Mutating a minibinder against a bacterial thioesterase

The target is a thioesterase from Alphaproteobacteria: MDDIINLTDRESFAFWTEVTIRYCDQDELGHINNCTYPEYIEIGRIAFLGGLLSPERHQGIDFILARIVINFRNEAHFPGIMKVGSRILKLGKKSMTTGYGLFLNGECKATAECVNIYFMPKTRETILIPEDIRELLEADPLQRTRGVCGNKSTDGKTNR

The starting design is a minibinder of 64 residues: GKLPFKKEKEVELPINLLGKKIKVRFTAEVSPDEPIVEREEIQGDFRIKAKFEKNSTTVEIEHI

In silico complex, binder last:
């Protein structure tokens, strides 16, 4: 399979985070400062991966950014809503490689790839991807069906 | 037609990687004679790479 995932294509994503472009995000000419793009990526990354952490099941677990690649393509302008698509690109034992596309008015302004690692902030030790999270991400790298993940075994009352 | 003129490209980014803030700043000129310009720098425990092209710029940061 030619499995090159095109992060500039909106069809590569199903999980979306909308970020309102702030007046302060721009330079004097109305162009979004390049220094703001990491913030948009972070918002999407935290929504995507952070939303998987359950206070009950994942107590004391967080994730940290170990590598980032940003590709700047087209200038963006205030005002508007930056739509940040997020998806899994690759799962390792402790690491998740995630991909992002940043779109304004249908045009890709930037892409990113991030390597994320689960760890325990108190001990600063890296850990394996929690098994429940691994199962969710393996079953649905796009997180298209978030909230209805990996159909549980039925207790006779659900029709999932 | 004429060859494209030189284009200057600059990237300045504050990035938080492994809990440390990294400031990335590269500049480069891209021209028909040098259509792809690559830069690399080591800052502490991090390798920073930039690739400048006519219509895009790519920045990569990772722990070494």
């Amino acid at each position: 399979m030619d499995d090159i995932i095109n992060l500039t294509d909106r069809e590569s994503f199903a999980f979306w985070t909308e970020v309102t472009i702030r007046y302060c995000d721009q330079d004097e000419l109305g162009h979004i400062n390049n220094c703001t793009y990491p913030e948009y990526i972070e918002i999407g990354r935290i929504a995507f991966l952070g939303g998987l952490l359950s206070p009950e099941r994942h107590q004391g677990i967080d994730f940290i950014l170990a590598r980032i690649v940003i590709n700047f393509r087209n200038e963006a302008h205030f005002p508007g809503i930056m739509k940040v698509g997020s998806r899994i690109l690759k799962l390792g034992k402790k690491s998740m490689t995630t991909g992002y596309g940043l779109f304004l008015n249908g045009e890709c302004k930037a892409t990113a790839e991030c390597v994320n690692i689960y760890f325990m902030p108190k001990t600063r030790e890296t850990i394996l991807i929690p098994e429940d999270i691994r199962e969710l991400l393996e079953a649905d790298p796009l997180q298209r069906t978030r909230g209805v993940c990996g159909n549980k075994s039925t207790d006779g009352k659900t029709n999932r | 037609g004429k060859l494209p003129f030189k284009k200057e490209k600059e990237v300045e980014l504050p990035i938080n990687l492994l809990g440390k803030k990294i400031k990335v700043r590269f500049t480069a000129e891209v021209s028909p004679d040098e259509p792809i310009v690559e830069r690399e720098e080591i800052q502490g425990d991090f390798r920073i790479k930039a690739k400048f092209e006519k219509n895009s710029t790519t920045v990569e940061i990772e722990h070494i």

The site combines a stretch of target strand, from Ile64 to Phe72, with a helical patch made of Asn34, Cys35 and Pro38. The binder's fifth strand pairs with the target strand, its Thr57, Val59 and Ile61 forming backbone hydrogen bonds with target Phe72, Ile70 and Ile68, while its Glu60 and Glu62 form salt bridges with target Arg67. The binder's first strand lays nonpolar side chains across both parts of the site.

Every structure and effect described here comes from computational prediction, and none has been measured. Each mutant is made from, and compared with, the best design so far, called the incumbent.

The first mutation, K2P, replaces a binder loop lysine that has no steady contact with the target. The mutant's predicted grip is no tighter or looser than before. Proline makes no steady contact either, so the lost charge and stiffer backbone probably lie too far from the site to matter. The starting design remains the incumbent.

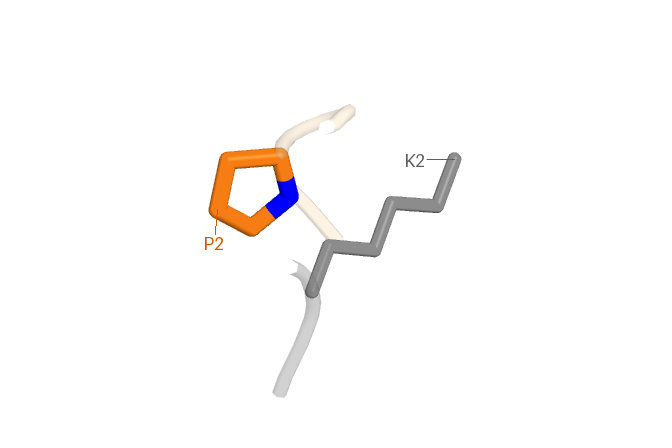
K2P, with the old binder laid onto the new pose, the old side chain gray and the new one orange; target residues, blue in close-ups, are too distant to appear here. These views use one predicted model apiece and draw its polar contacts as dashes; some don't hold up in repeat predictions, and the text doesn't count them.

S56V alters a serine in the binder's fifth strand that only grazes target Asn71 and Phe72. With this mutation, the modelled complex is probably less stable. Valine brushes the same residues and target Arg73 without settling against them. A small polar group may suit this polar margin better, although the contacts give no clear explanation. Ser56 stays.

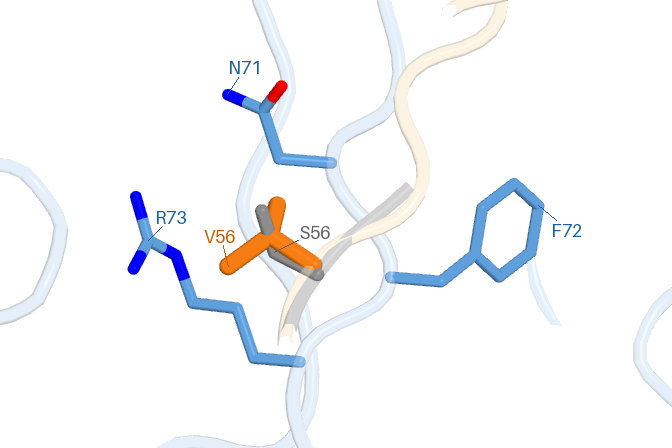
S56V beside target Asn71, Phe72 and Arg73.

N16E puts a negative charge on the binder's first strand, where asparagine lightly touches target Leu65. The result is improved predicted binding. Glutamate has the same faint contact, so no new interaction accounts for the gain; an indirect effect on the strand's conformation is one possibility. The mutant becomes the incumbent.

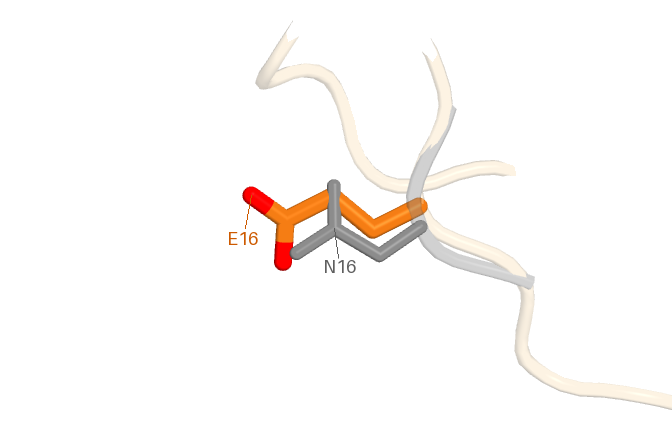
N16E, with no target residue near enough to draw.

P14E replaces a proline in the same strand that rests against target Cys35. Here, predicted binding gets better. Glu14 itself only skims target Pro38, but the binder residues before it now engage: Glu10 makes a backbone hydrogen bond to target Asn34, Val11 packs against that asparagine, and Glu12 pairs its backbone with that of target Cys35. Proline restricts the backbone and lacks an amide hydrogen, so its removal plausibly lets the strand settle along the helical patch. The new incumbent carries N16E and P14E.

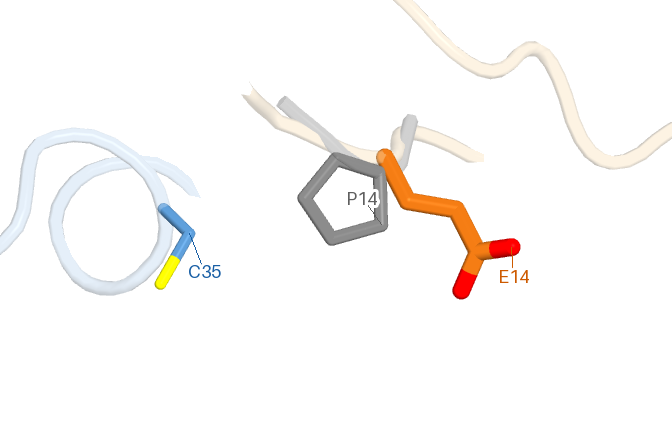
P14E beside target Cys35.

N55D changes a binder loop asparagine at the fringe of target Phe72 and Arg73. The mutant is predicted to hold the target about as tightly as the incumbent does. Aspartate stays at the fringe and forms no salt bridge with the arginine, which may be why the added charge brings nothing. It is not kept.

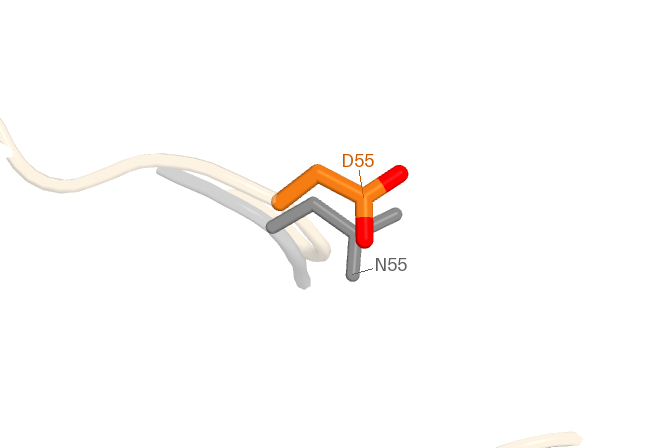
N55D, with no target residue within drawing distance.

K7I replaces a lysine early in the binder's first strand that has no lasting target contact. With isoleucine there, the complex is expected to be as stable as before. Ile7 also stays clear of the target, so its nonpolar surface presumably adds nothing to the interface. Binder Thr57 gains a backbone hydrogen bond to target Asn71, but the incumbent stands.

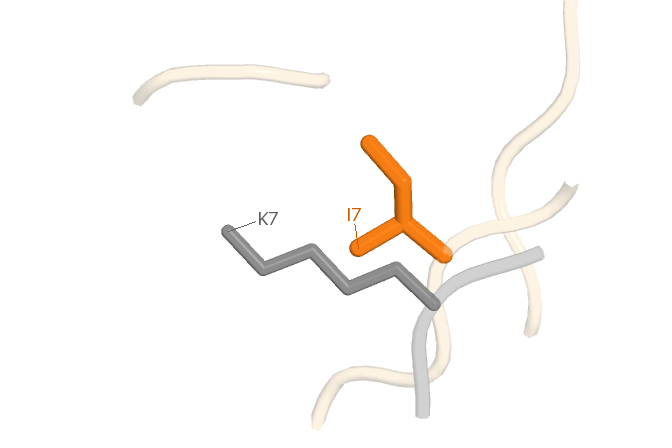
K7I, with no target residue close enough to show.

L3P changes a binder loop leucine that likewise makes no steady contact. The computed verdict is that binding is unaffected. Pro3 remains off the interface, yet binder residues 10 to 12 lose the contacts with target Asn34 and Cys35 that appeared with P14E. This cautions against crediting the earlier gain to those contacts alone. Leu3 is retained.

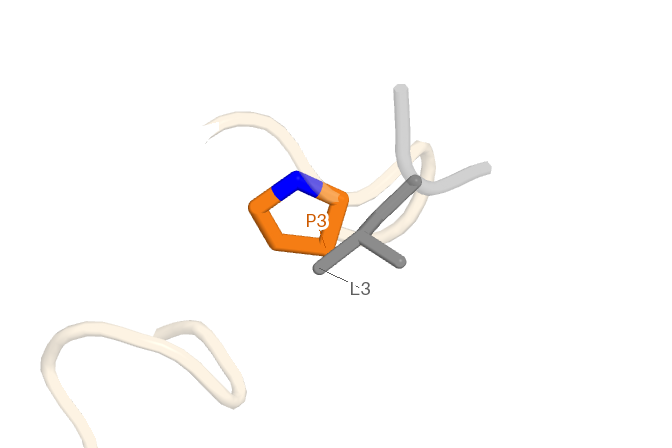
L3P, with no target residue in range.

E60V removes a binder glutamate that forms a salt bridge with target Arg67 and leans on target Val69. In this case, predicted binding stays where it was. Valine keeps the packing and gives up the salt bridge, while binder Val11 loses contact with target Asn34. The charge pair seems dispensable, perhaps because binder Glu62 is also available to the arginine. The incumbent is unchanged.

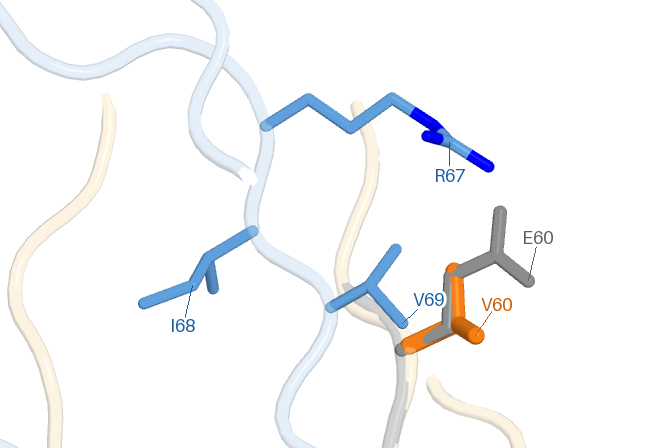
E60V with target Arg67, Ile68 and Val69.

I15V shortens a binder side chain that lies against target Pro38 and Ile68. The modelled grip is neither tighter nor looser. Valine still reaches Pro38 but no longer packs against Ile68, and binder Glu10 loses its hydrogen bond to target Asn34. A smaller branched, nonpolar residue apparently suffices, though it offers no advantage, and Ile15 stays.

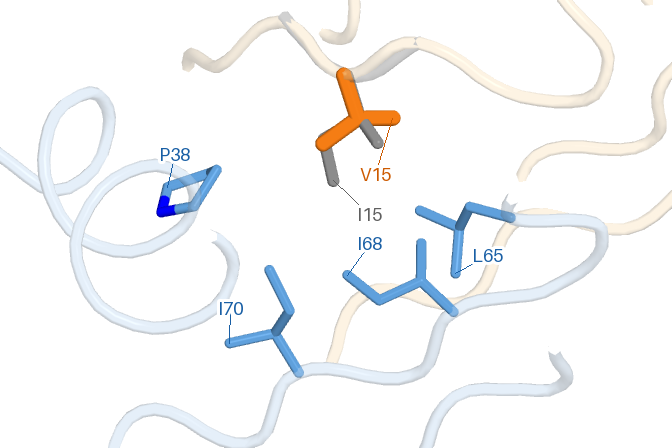
I15V among target Pro38, Leu65, Ile68 and Ile70.

E16Y puts an aromatic ring in place of the binder glutamate that grazes target Leu65. Given this mutation, the predicted complex is just as stable. Tyrosine also merely grazes the leucine, which suggests that this position offers a larger side chain little to pack against. The incumbent keeps Glu16.

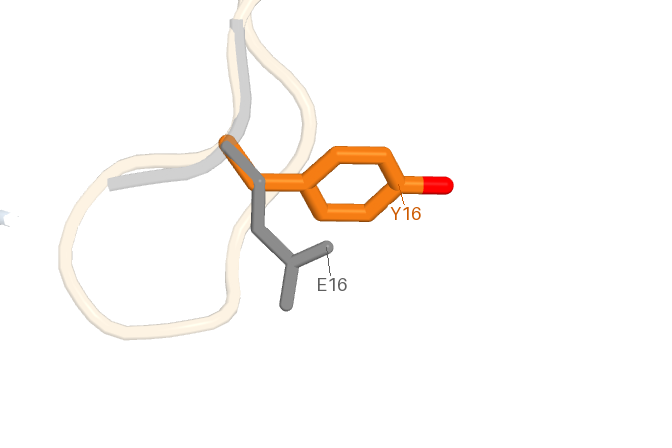
E16Y, with no target residue near enough to appear.

L13Q substitutes a polar amide for the binder leucine nestled against target Cys35, Pro38 and Phe72. The outcome is poorer predicted binding. Glutamine still contacts Pro38 and Phe72 and even adds a hydrogen bond to the backbone of target Asn34. However, binder Glu10 loses its bond to Asn34, and binder Val11 comes away from both Asn34 and Phe72. This largely nonpolar patch probably favors leucine, since an amide must shed water to enter it and a new hydrogen bond need not repay that cost. The mutant is discarded.

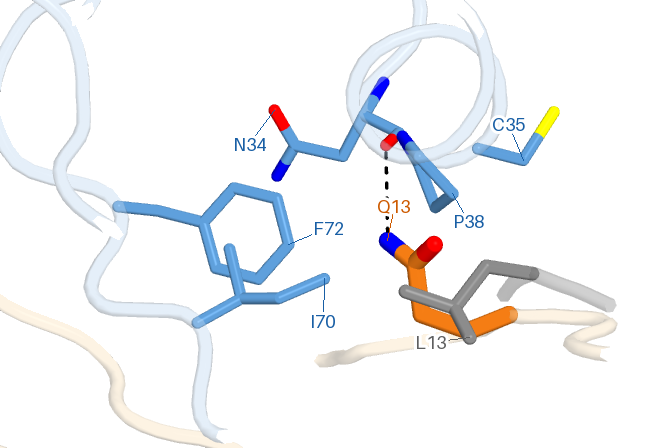
L13Q among target Asn34, Cys35, Pro38, Ile70 and Phe72.

E12D shortens the binder glutamate whose backbone bonds to that of target Cys35. For this mutant, computed binding holds level. Aspartate retains only a glancing contact with the cysteine, and binder Val11 slips off target Asn34. As with L3P, these contacts seem able to lapse at little cost. The mutation is not adopted.

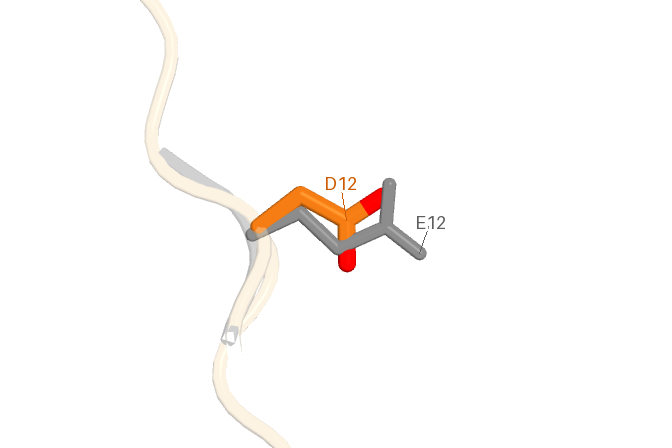
E12D, with no target residue close enough to draw.

E60L again replaces the binder glutamate that meets target Arg67 and Val69. The mutant's predicted hold matches the incumbent's. Leucine lies against Val69 without a salt bridge, as valine did. Since all three side chains perform alike, the position appears not to require a charge. Glu60 remains.

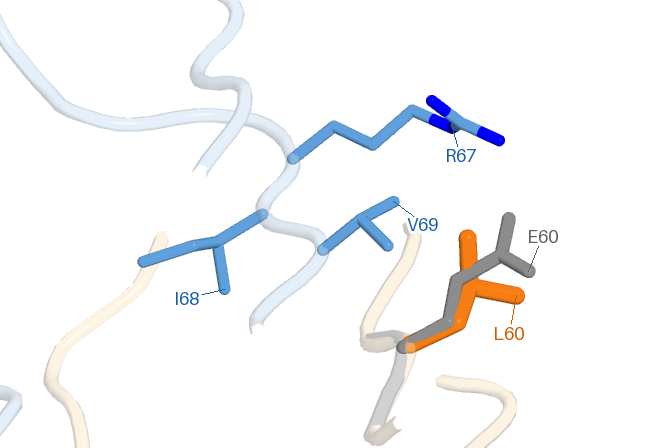
E60L with target Arg67, Ile68 and Val69.

E16K reverses the charge of the binder residue that skims target Leu65. If the binder acquires this lysine, the complex is expected to be about as stable as before. Lys16 lightly touches Leu65 and also Asn159, near the target's C terminus. Elsewhere, binder Thr57 gains a backbone hydrogen bond to target Asn71, and binder Val11 leaves target Asn34. Tolerance of either charge argues against an electrostatic explanation for the N16E gain. The incumbent stands.

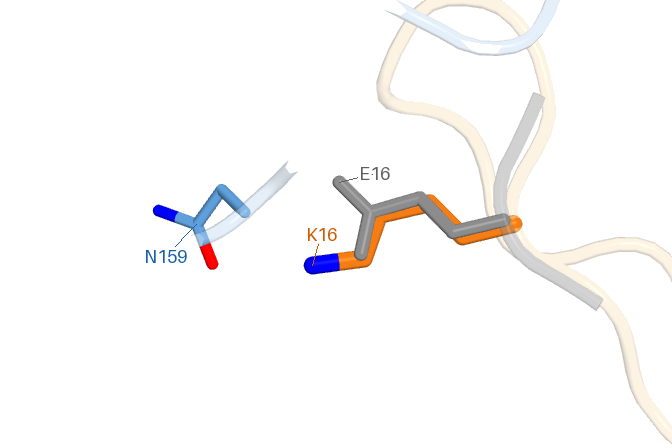
E16K beside target Asn159.

R25D reverses a charge on the binder's second strand, where arginine has no persistent target contact. On balance, predicted binding is unaffected. Aspartate has no such contact either, and probably sits too far away for its charge to count. Binder Thr57 and Val11 gain and lose the same contacts as in E16K, hinting that these are minor variations in the pose. Arg25 is kept.

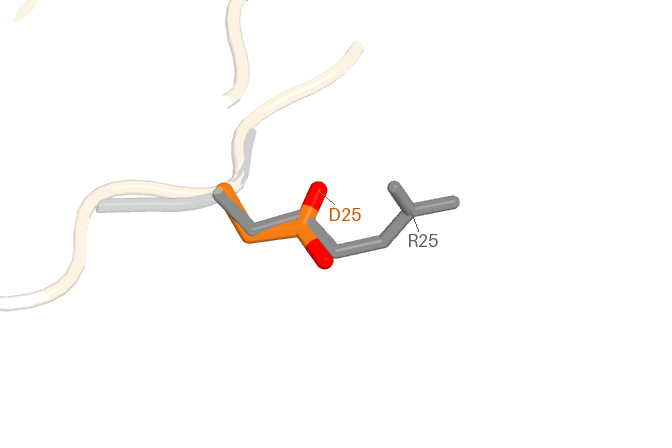
R25D, with no target residue within drawing range.

T58R replaces a threonine in the binder's fifth strand that hydrogen-bonds to target Asn71. As for its effect, modelled binding stays about the same. Arginine lies along target Val69 and Asn71 but brings its positive charge near target Arg67. Hydrogen bonds from binder Glu10 to target Asn34 and from binder Ser56 to target Asn71 also disappear. The added packing may offset the repulsion and lost bonds. Thr58 stays.

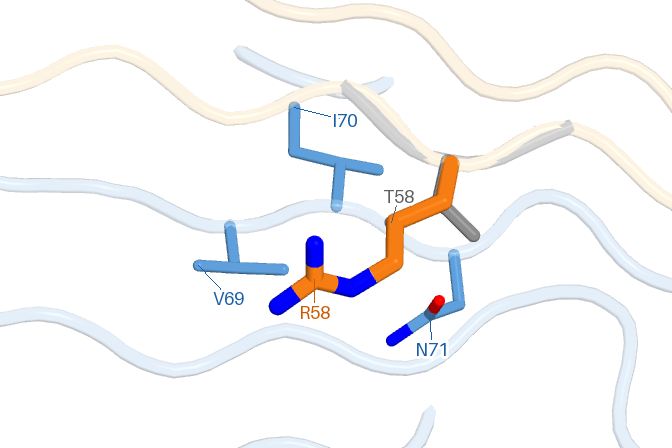
T58R with target Val69, Ile70 and Asn71.

L17W enlarges the binder leucine that sits against target Leu65, Ala66 and Arg67. The mutant's predicted grip is far looser. Tryptophan keeps those contacts, reaches target Ile68 and hydrogen-bonds to the backbone of Leu65. Binder Val59 also gains packing against target Phe72, and binder His63 pairs its backbone with target Ala66. Meanwhile, binder residues 10 to 12 lose their hold on target Asn34 and Cys35.

That loss was tolerated in L3P, so it is unlikely to be the whole explanation. More plausibly, the bulky ring fits only by shifting the binder into a less favorable arrangement. Added contacts do not by themselves make a better interface, and Leu17 is retained.

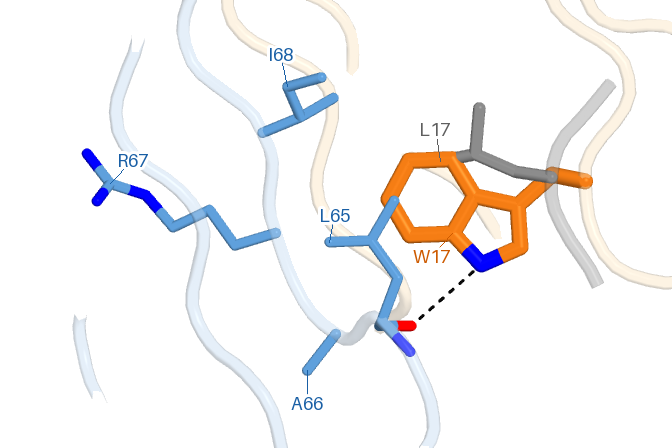
L17W, with the old binder laid onto the new pose, beside target Leu65, Ala66, Arg67 and Ile68.

E16D shortens the binder glutamate at the edge of target Leu65 while preserving its charge. With aspartate in place, the computed stability of the complex is much the same. The faint contact persists, although binder Val11 no longer rests on target Asn34. Side-chain length seems to matter little here, and the incumbent is unchanged.

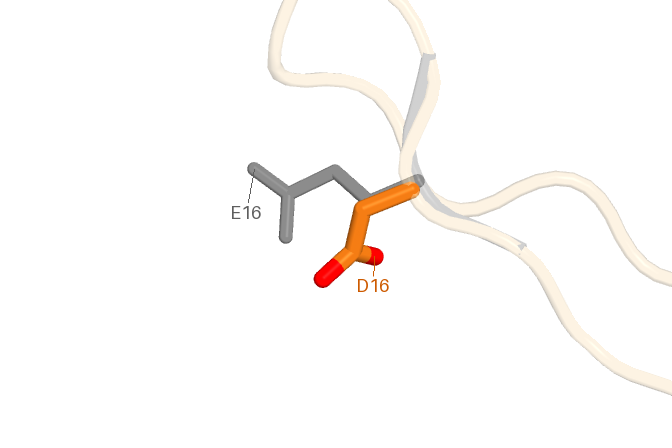
E16D, with no target residue near enough to show.

E16N restores the binder's original asparagine in place of the glutamate that brushes target Leu65. The upshot is no real change in predicted binding. Asparagine makes the same light contact. Thus a mutation that helped the starting design can be undone without evident cost once Glu14 is present. Its benefit may have depended on Pro14, though the contacts do not show how. The incumbent keeps Glu16.

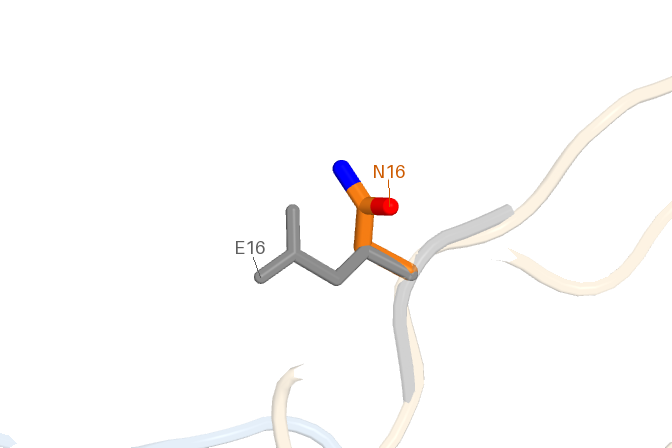
E16N, with no target residue close enough to appear.

The best design overall carries N16E and P14E. Its interface is modelled with confidence, and it is predicted to bind far better than the starting design. Its sequence is: GKLPFKKEKEVELEIELLGKKIKVRFTAEVSPDEPIVEREEIQGDFRIKAKFEKNSTTVEIEHI

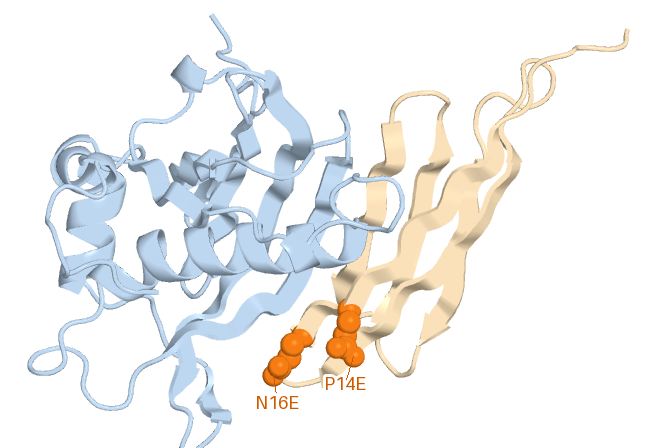
The whole final complex, with the target pale blue, the binder pale orange and the side chains introduced by N16E and P14E as orange spheres.

The predictions favor a binder that pairs one strand with the target's strand and lays another across the neighboring nonpolar surface. Binder positions 57, 59 and 61 supply the backbone pairing with target Phe72, Ile70 and Ile68, supported by binder Leu18 at target Leu65 and binder Glu62 at target Arg67. None of these positions is mutated here, so their side-chain preferences remain untested. On the fifth strand, position 60 accepts glutamate, valine or leucine, position 58 accepts threonine or arginine, and position 56 probably prefers serine to valine.

The clearest predicted preferences lie on the binder's first strand. They call for medium-sized nonpolar side chains: leucine at 13 against target Cys35, Pro38 and Phe72, isoleucine or valine at 15 against target Pro38, and leucine at 17 against target residues 65 to 67. Glutamate serves better than proline at 14, likely by freeing the backbone, and with it in place position 16 tolerates varied sizes and charges. The choices to avoid are proline at 14, a polar residue such as glutamine at 13, and a ring as bulky as tryptophan at 17.